Designing a nanobody against dihydroneopterin triphosphate diphosphatase

The target, dihydroneopterin triphosphate diphosphatase from Pseudomonadota: MLKRPVSVLVVIITETGDAAIMQRADDDQFWQSVTGSVESGEDIESAAIRELAEETGLTPKMGRWINMNHSVCYTIRPQWRHRYPSGVVTNTEHWFALVLPKTVPLKLAPLEHLDYRWLTASQAQSQCSSASNAKAIQRLLDSM

The starting nanobody, numbered sequentially along its chain: EVQLVESGGGLVQAGGSLRLSCVASGITLDDYAMAWYRQPPGNERDWVATIIDDFIGYADSVKGRFTVSRDNAKNTLYLQMNSLEPEDTATYYCWDILRKIWGQGTLVTVSS

Every structure and outcome here is a prediction, and none comes from a binding measurement.

Step 1. We begin with I97→M in the binder's CDR3, and the modelled interaction gets stronger. Isoleucine rests against A53 and E54 on a target helix; methionine keeps both and also reaches R50, plausibly because it is longer and more flexible. Hydrogen bonds also appear from binder D53 to the target's K61 backbone and from binder W95 to target E54. This variant becomes the current lead.

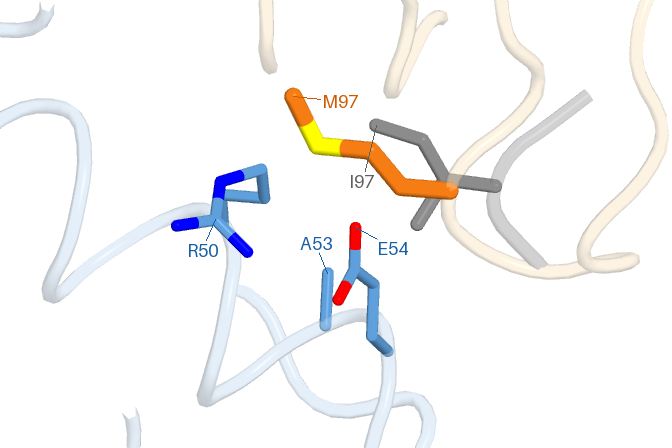
I97→M beside target R50, A53 and E54, with the old side chain gray, the new one orange and target residues blue. Each close-up shows one of several predicted models, with close polar atoms joined by dashes; some don't hold up in repeat predictions, and the text doesn't count them.

Step 2. Y32→F/F55→H/M97→I/K100→H outperforms the current lead in silico. In CDR2, H55 still lies against target I49 and adds a hydrogen bond to S46 that phenylalanine cannot make. Binder H100 keeps lysine's contacts with target E54 and A109 and hydrogen-bonds to the E54 backbone. Restoring I97 gives up target R50, binder W95 loses its hydrogen bond, and position 32 in CDR1 has no lasting contact either way. The histidines may help, but no change is isolated. All four carry forward.

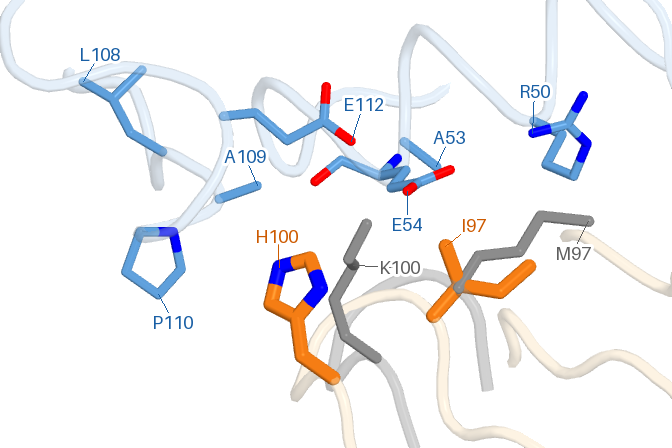
K100→H and M97→I near target R50, A53, E54 and A109.

Step 3. T50→Y/H100→Y brings a large predicted loss. Binder T50 has no stable partner, whereas Y50 hydrogen-bonds to both the side chain and backbone of target S46. Binder Y100 keeps the bond to the target's E54 backbone but no longer packs against that residue, and framework Y37 and W47 let go of target E39. The larger rings may shift the binder at a cost the new bonds cannot repay. Neither is kept.

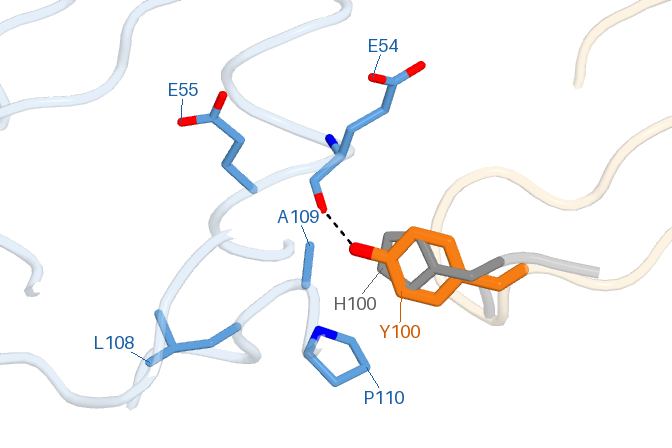
H100→Y among target E54, E55, L108, A109 and P110.

Step 4. With G57→M/I97→D, the binder comes out far behind in the prediction. Its G57 only grazes target D43 and S46, and may leave little room for methionine. Aspartate at 97 would replace a hydrophobic contact with target A53 and E54 by a negative charge beside that glutamate. The variant cannot be placed reliably, so both explanations are conjecture, and the current lead stays.

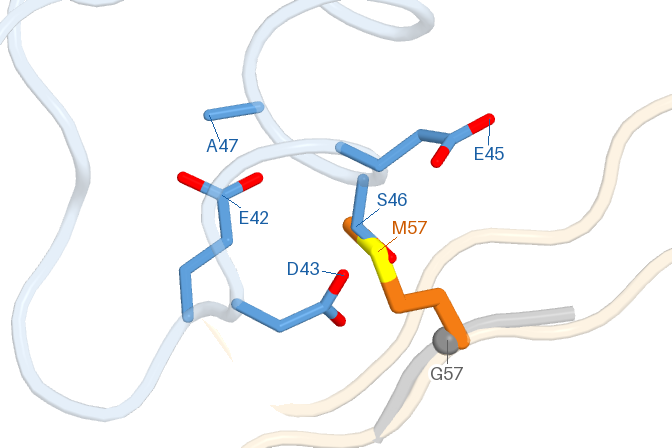
G57→M laid onto the earlier design's pose, near target E42, D43 and S46.

Step 5. A59→P weakens the modelled interaction. Proline sits more closely against target G41 than alanine does, but the neighboring binder D60 loses its backbone hydrogen bond to that glycine, and binder W47 loses target E39. The rigid ring may disturb how this stretch meets the target loop. We keep alanine.

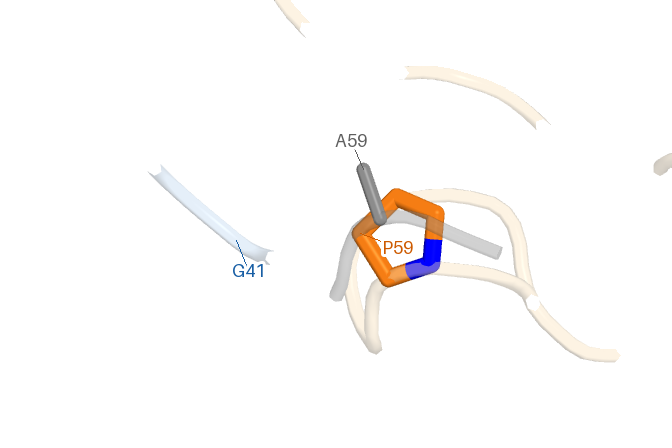
A59→P next to target G41.

Step 6. D53→S leaves the prediction essentially level. In CDR2, aspartate hydrogen-bonds to target T59 and forms a salt bridge with K61. Serine preserves the hydrogen bond and still lies against K61, but carries no charge. This suggests that a small polar group matters more here than the salt bridge. The current lead retains D53.

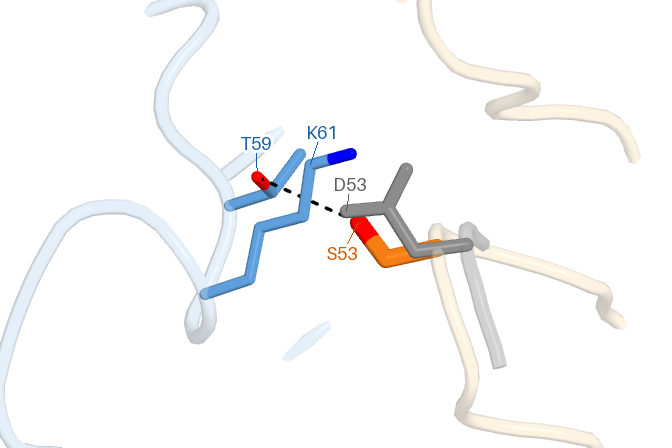
D53→S with target T59 and K61.

Step 7. D53→P/A59→F underperforms heavily in silico. Proline has no side-chain group to hydrogen-bond with target T59, and phenylalanine adds bulk where alanine just brushes target G41. Either could be responsible, but there is no trustworthy model of this complex to inspect. Both are dropped.

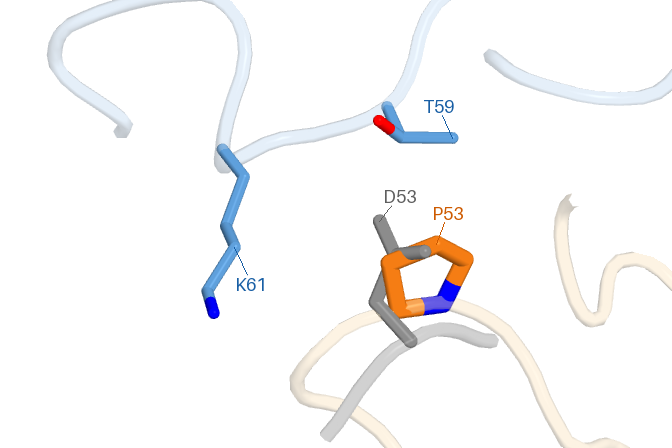
D53→P beside target T59 and K61.

Step 8. L98→F gives a predicted gain. In CDR3, leucine covers target A53 and G57, and phenylalanine extends that coverage to T59. Alanine and glycine offer little side-chain bulk, so a flat, nonpolar ring can plausibly settle close to the target's backbone. Although binder Y37 loses its hydrogen bond to target E39, F98 joins the current lead.

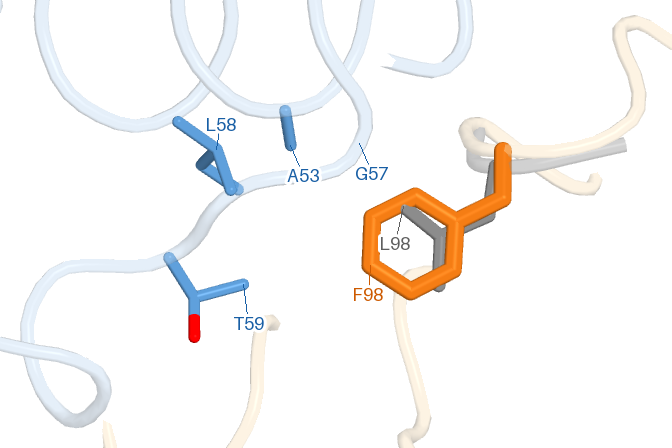
L98→F against target A53, G57, L58 and T59.

Step 9. F98→M/H100→L comes out behind in the prediction. Methionine retains target G57 but gives up A53 and T59. Leucine keeps target A109, yet its side chain cannot hydrogen-bond to the E54 backbone. Binder I52, D60 and W95 also shed contacts, while W47 gains target S46. A looser hold by CDR3 is a likely cause, and the pair is discarded.

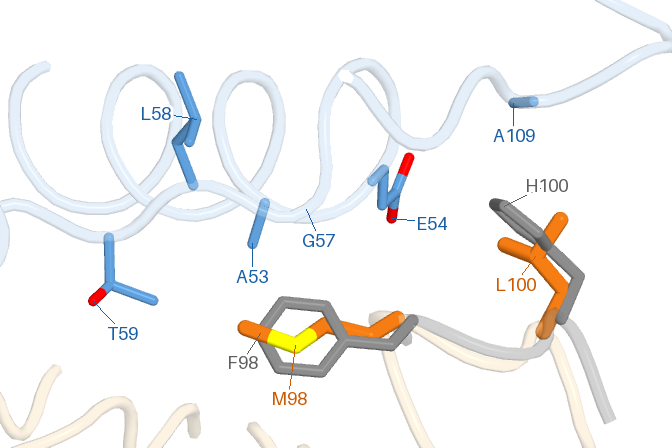
F98→M/H100→L near target A53, E54, G57, T59 and A109.

Step 10. After D53→W, the modelled interaction is much weaker. Aspartate's hydrogen bond to target T59 and its salt bridge and packing with K61 all vanish, leaving tryptophan only glancing contact with T59. The large ring seems unable to use a site that suits a short polar side chain. D53 stays.

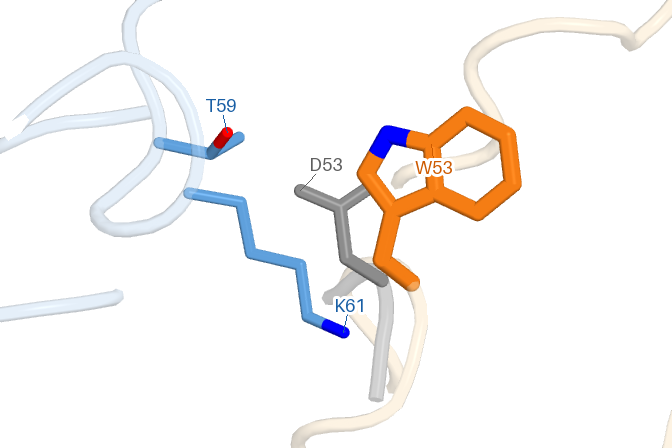
D53→W alongside target T59 and K61.

Step 11. G57→T/A59→L/I97→V/F98→Y produces a large predicted loss. Threonine gains closer contact with target S46, leucine merely skims S40 and G41, and valine keeps A53 and E54. Tyrosine loses the target T59 contact that phenylalanine makes, and the backbone bond between binder D60 and target G41 disappears. These modest differences do not clearly explain so large a drop. None of the changes is retained.

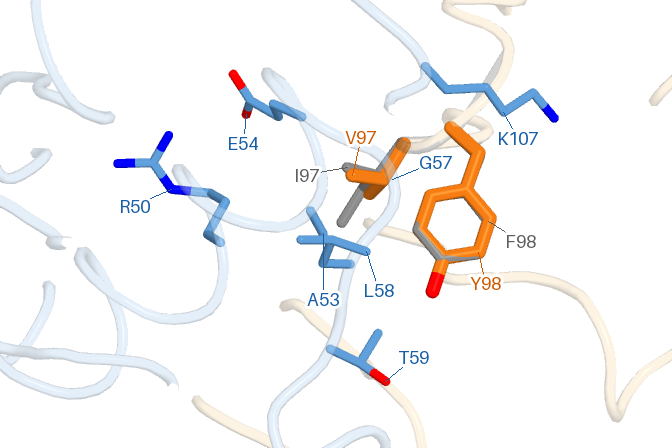
F98→Y and I97→V near target A53, E54, G57 and T59.

Step 12. W95→K underperforms the current lead in silico. In CDR3, tryptophan lies against target E54, and lysine replaces that packing with a salt bridge. Pairing charges means partly stripping them of water, so the bridge may be worth less than the broad ring it displaces. We keep W95.

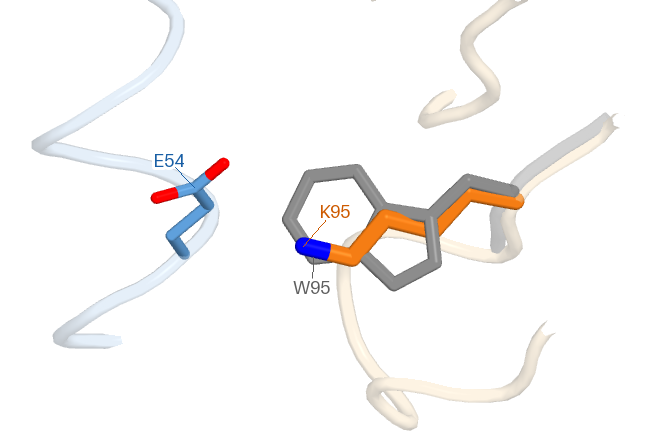
W95→K facing target E54.

Step 13. I52→F/H55→Y/F98→L/H100→R falls far behind in the prediction. In the current lead, I52 touches target I49, R50 and T59, while H55 hydrogen-bonds to S46, so bigger rings might crowd that helix. The other changes replace the ring over target A53 and G57 and the histidine bonded to the E54 backbone. No dependable binding arrangement emerges, leaving the cause open, and the set is dropped.

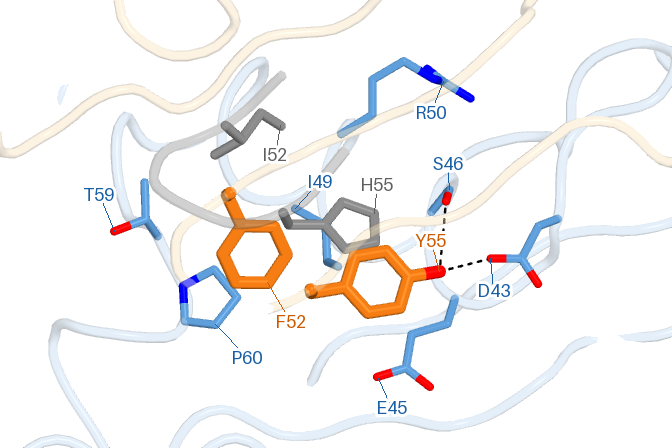
H55→Y and I52→F near target S46, I49, R50 and T59.

Step 14. F98→E makes the modelled interaction far weaker. Glutamate forms a salt bridge with target K107 and keeps G57, but abandons A53 and T59. Binder Y37 regains target E39. Apparently these polar gains cannot replace nonpolar coverage of the patch, and the current lead is unchanged.

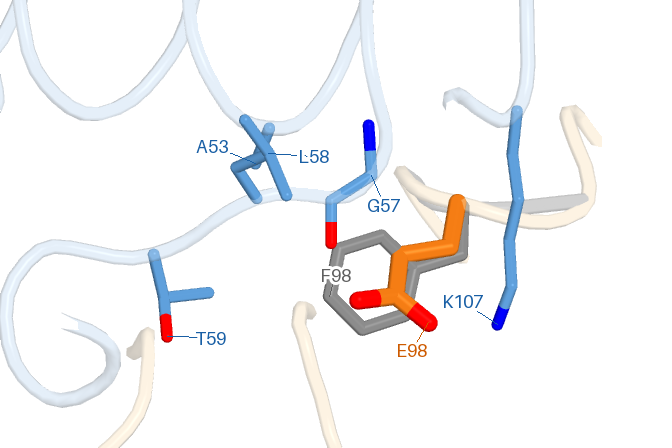
F98→E with target A53, G57, T59 and K107.

Step 15. I52→A/F98→I comes out ahead in the prediction. Alanine gives up packing with target I49, R50 and T59, only brushing I49, while isoleucine holds A53 and G57 without T59. Elsewhere, the backbone of binder D30 hydrogen-bonds to target K61 and binder Y37 engages target E39, though binder W47, D53 and D60 each lose an interaction. Smaller side chains may let the binder reseat, but local contacts do not explain the gain. Both changes enter the current lead.

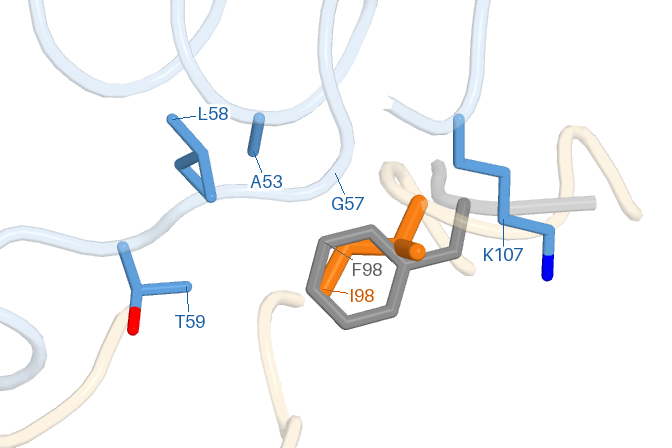
F98→I beside target A53, G57, T59 and K107.

Step 16. For I98→W, the predicted loss is large. Tryptophan keeps target G57 and reaches K107 but leaves A53, and binder H100 loses target A109. Since phenylalanine is accommodated here, the trouble is probably the size or shape of the double ring. I98 remains.

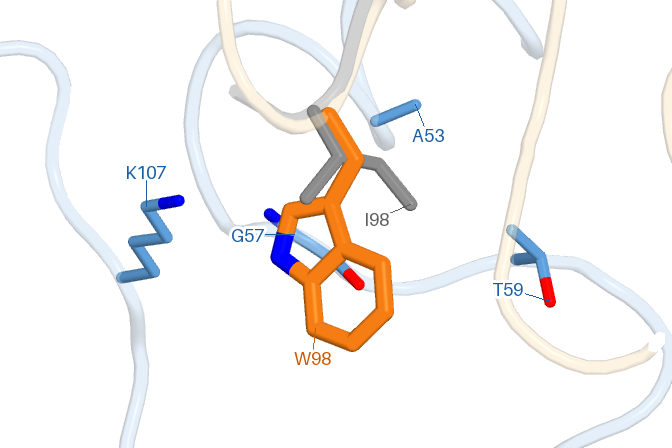
I98→W among target A53, G57, T59 and K107.

Step 17. Y58→L/I97→L performs about the same as the current lead in silico. Binder position 58 stays on the fringe, near target G41, and L97 meets target R50, A53 and E54 just as isoleucine does. Gains at binder W47, D53 and D60 accompany losses at D30 and W95. The helix seems to accept either hydrophobic isomer, but the pair is not adopted.

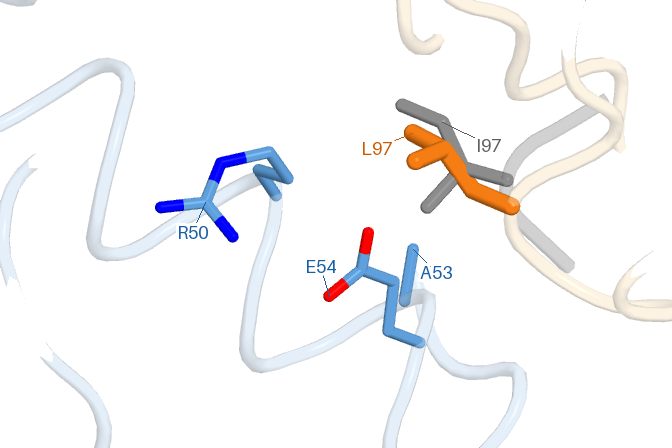
I97→L against target R50, A53 and E54.

Step 18. D53→L underperforms by a wide margin in silico. Leucine still touches target K61 but loses the hydrogen bonds to T59 and the K61 backbone. Binder T50, A52 and H55 gain helix contacts, while H100 loses target A109. Because leucine is branched much like aspartate, the missing polar group is the likeliest cause. The change is rejected.

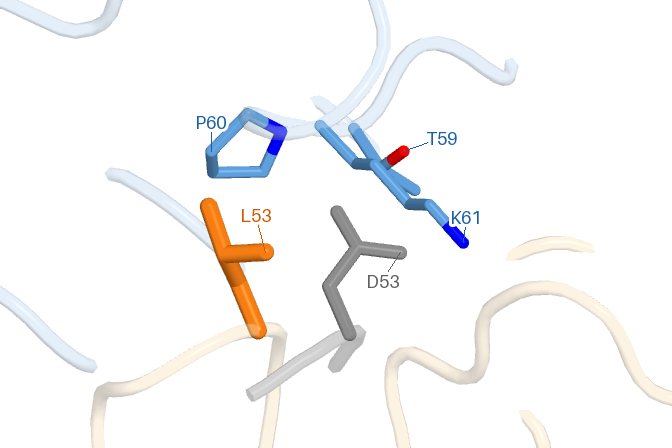
D53→L near target T59, P60 and K61.

The best design is the one from step 15, far ahead of the start in the prediction. It carries Y32→F/I52→A/F55→H/L98→I/K100→H, and its interface is modelled with confidence.

Its sequence: EVQLVESGGGLVQAGGSLRLSCVASGITLDDFAMAWYRQPPGNERDWVATIADDHIGYADSVKGRFTVSRDNAKNTLYLQMNSLEPEDTATYYCWDIIRHIWGQGTLVTVSS

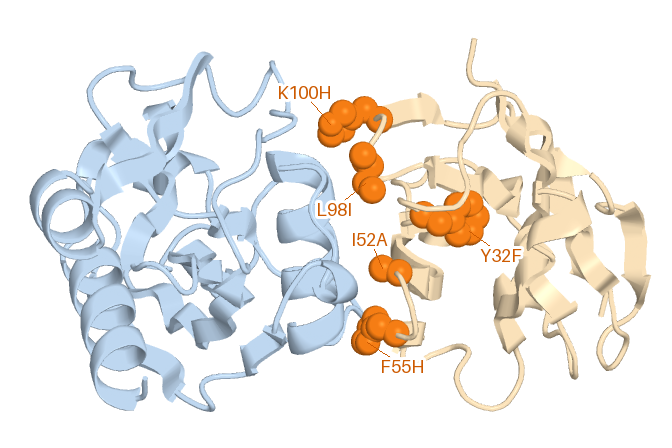
The final complex, with the target pale blue, the binder pale orange and side chains that differ from the start as orange spheres.

So what does this target want? The predictions favor a hydrophobic CDR3 surface over target R50, A53, E54 and G57. On the binder, that means tryptophan over lysine at 95, and isoleucine, leucine or methionine at 97. At 98, they favor a nonpolar side chain that keeps hold of target A53: phenylalanine, or isoleucine when paired with binder A52.

Around that patch, they favor compact hydrogen-bonding groups. The clearest case is binder position 53, where aspartate or serine engages target T59. Binder H55 and H100 bond to target S46 and the E54 backbone, respectively, though neither is tested alone. Framework Y37 and W47 extend the modelled interface over the target loop from E39 to E42.

The predictions argue against leucine or tryptophan at binder position 53, tryptophan or glutamate at 98, and proline at 59. They also discourage trading packing for a salt bridge, which weakens the modelled interaction at both 95 and 98.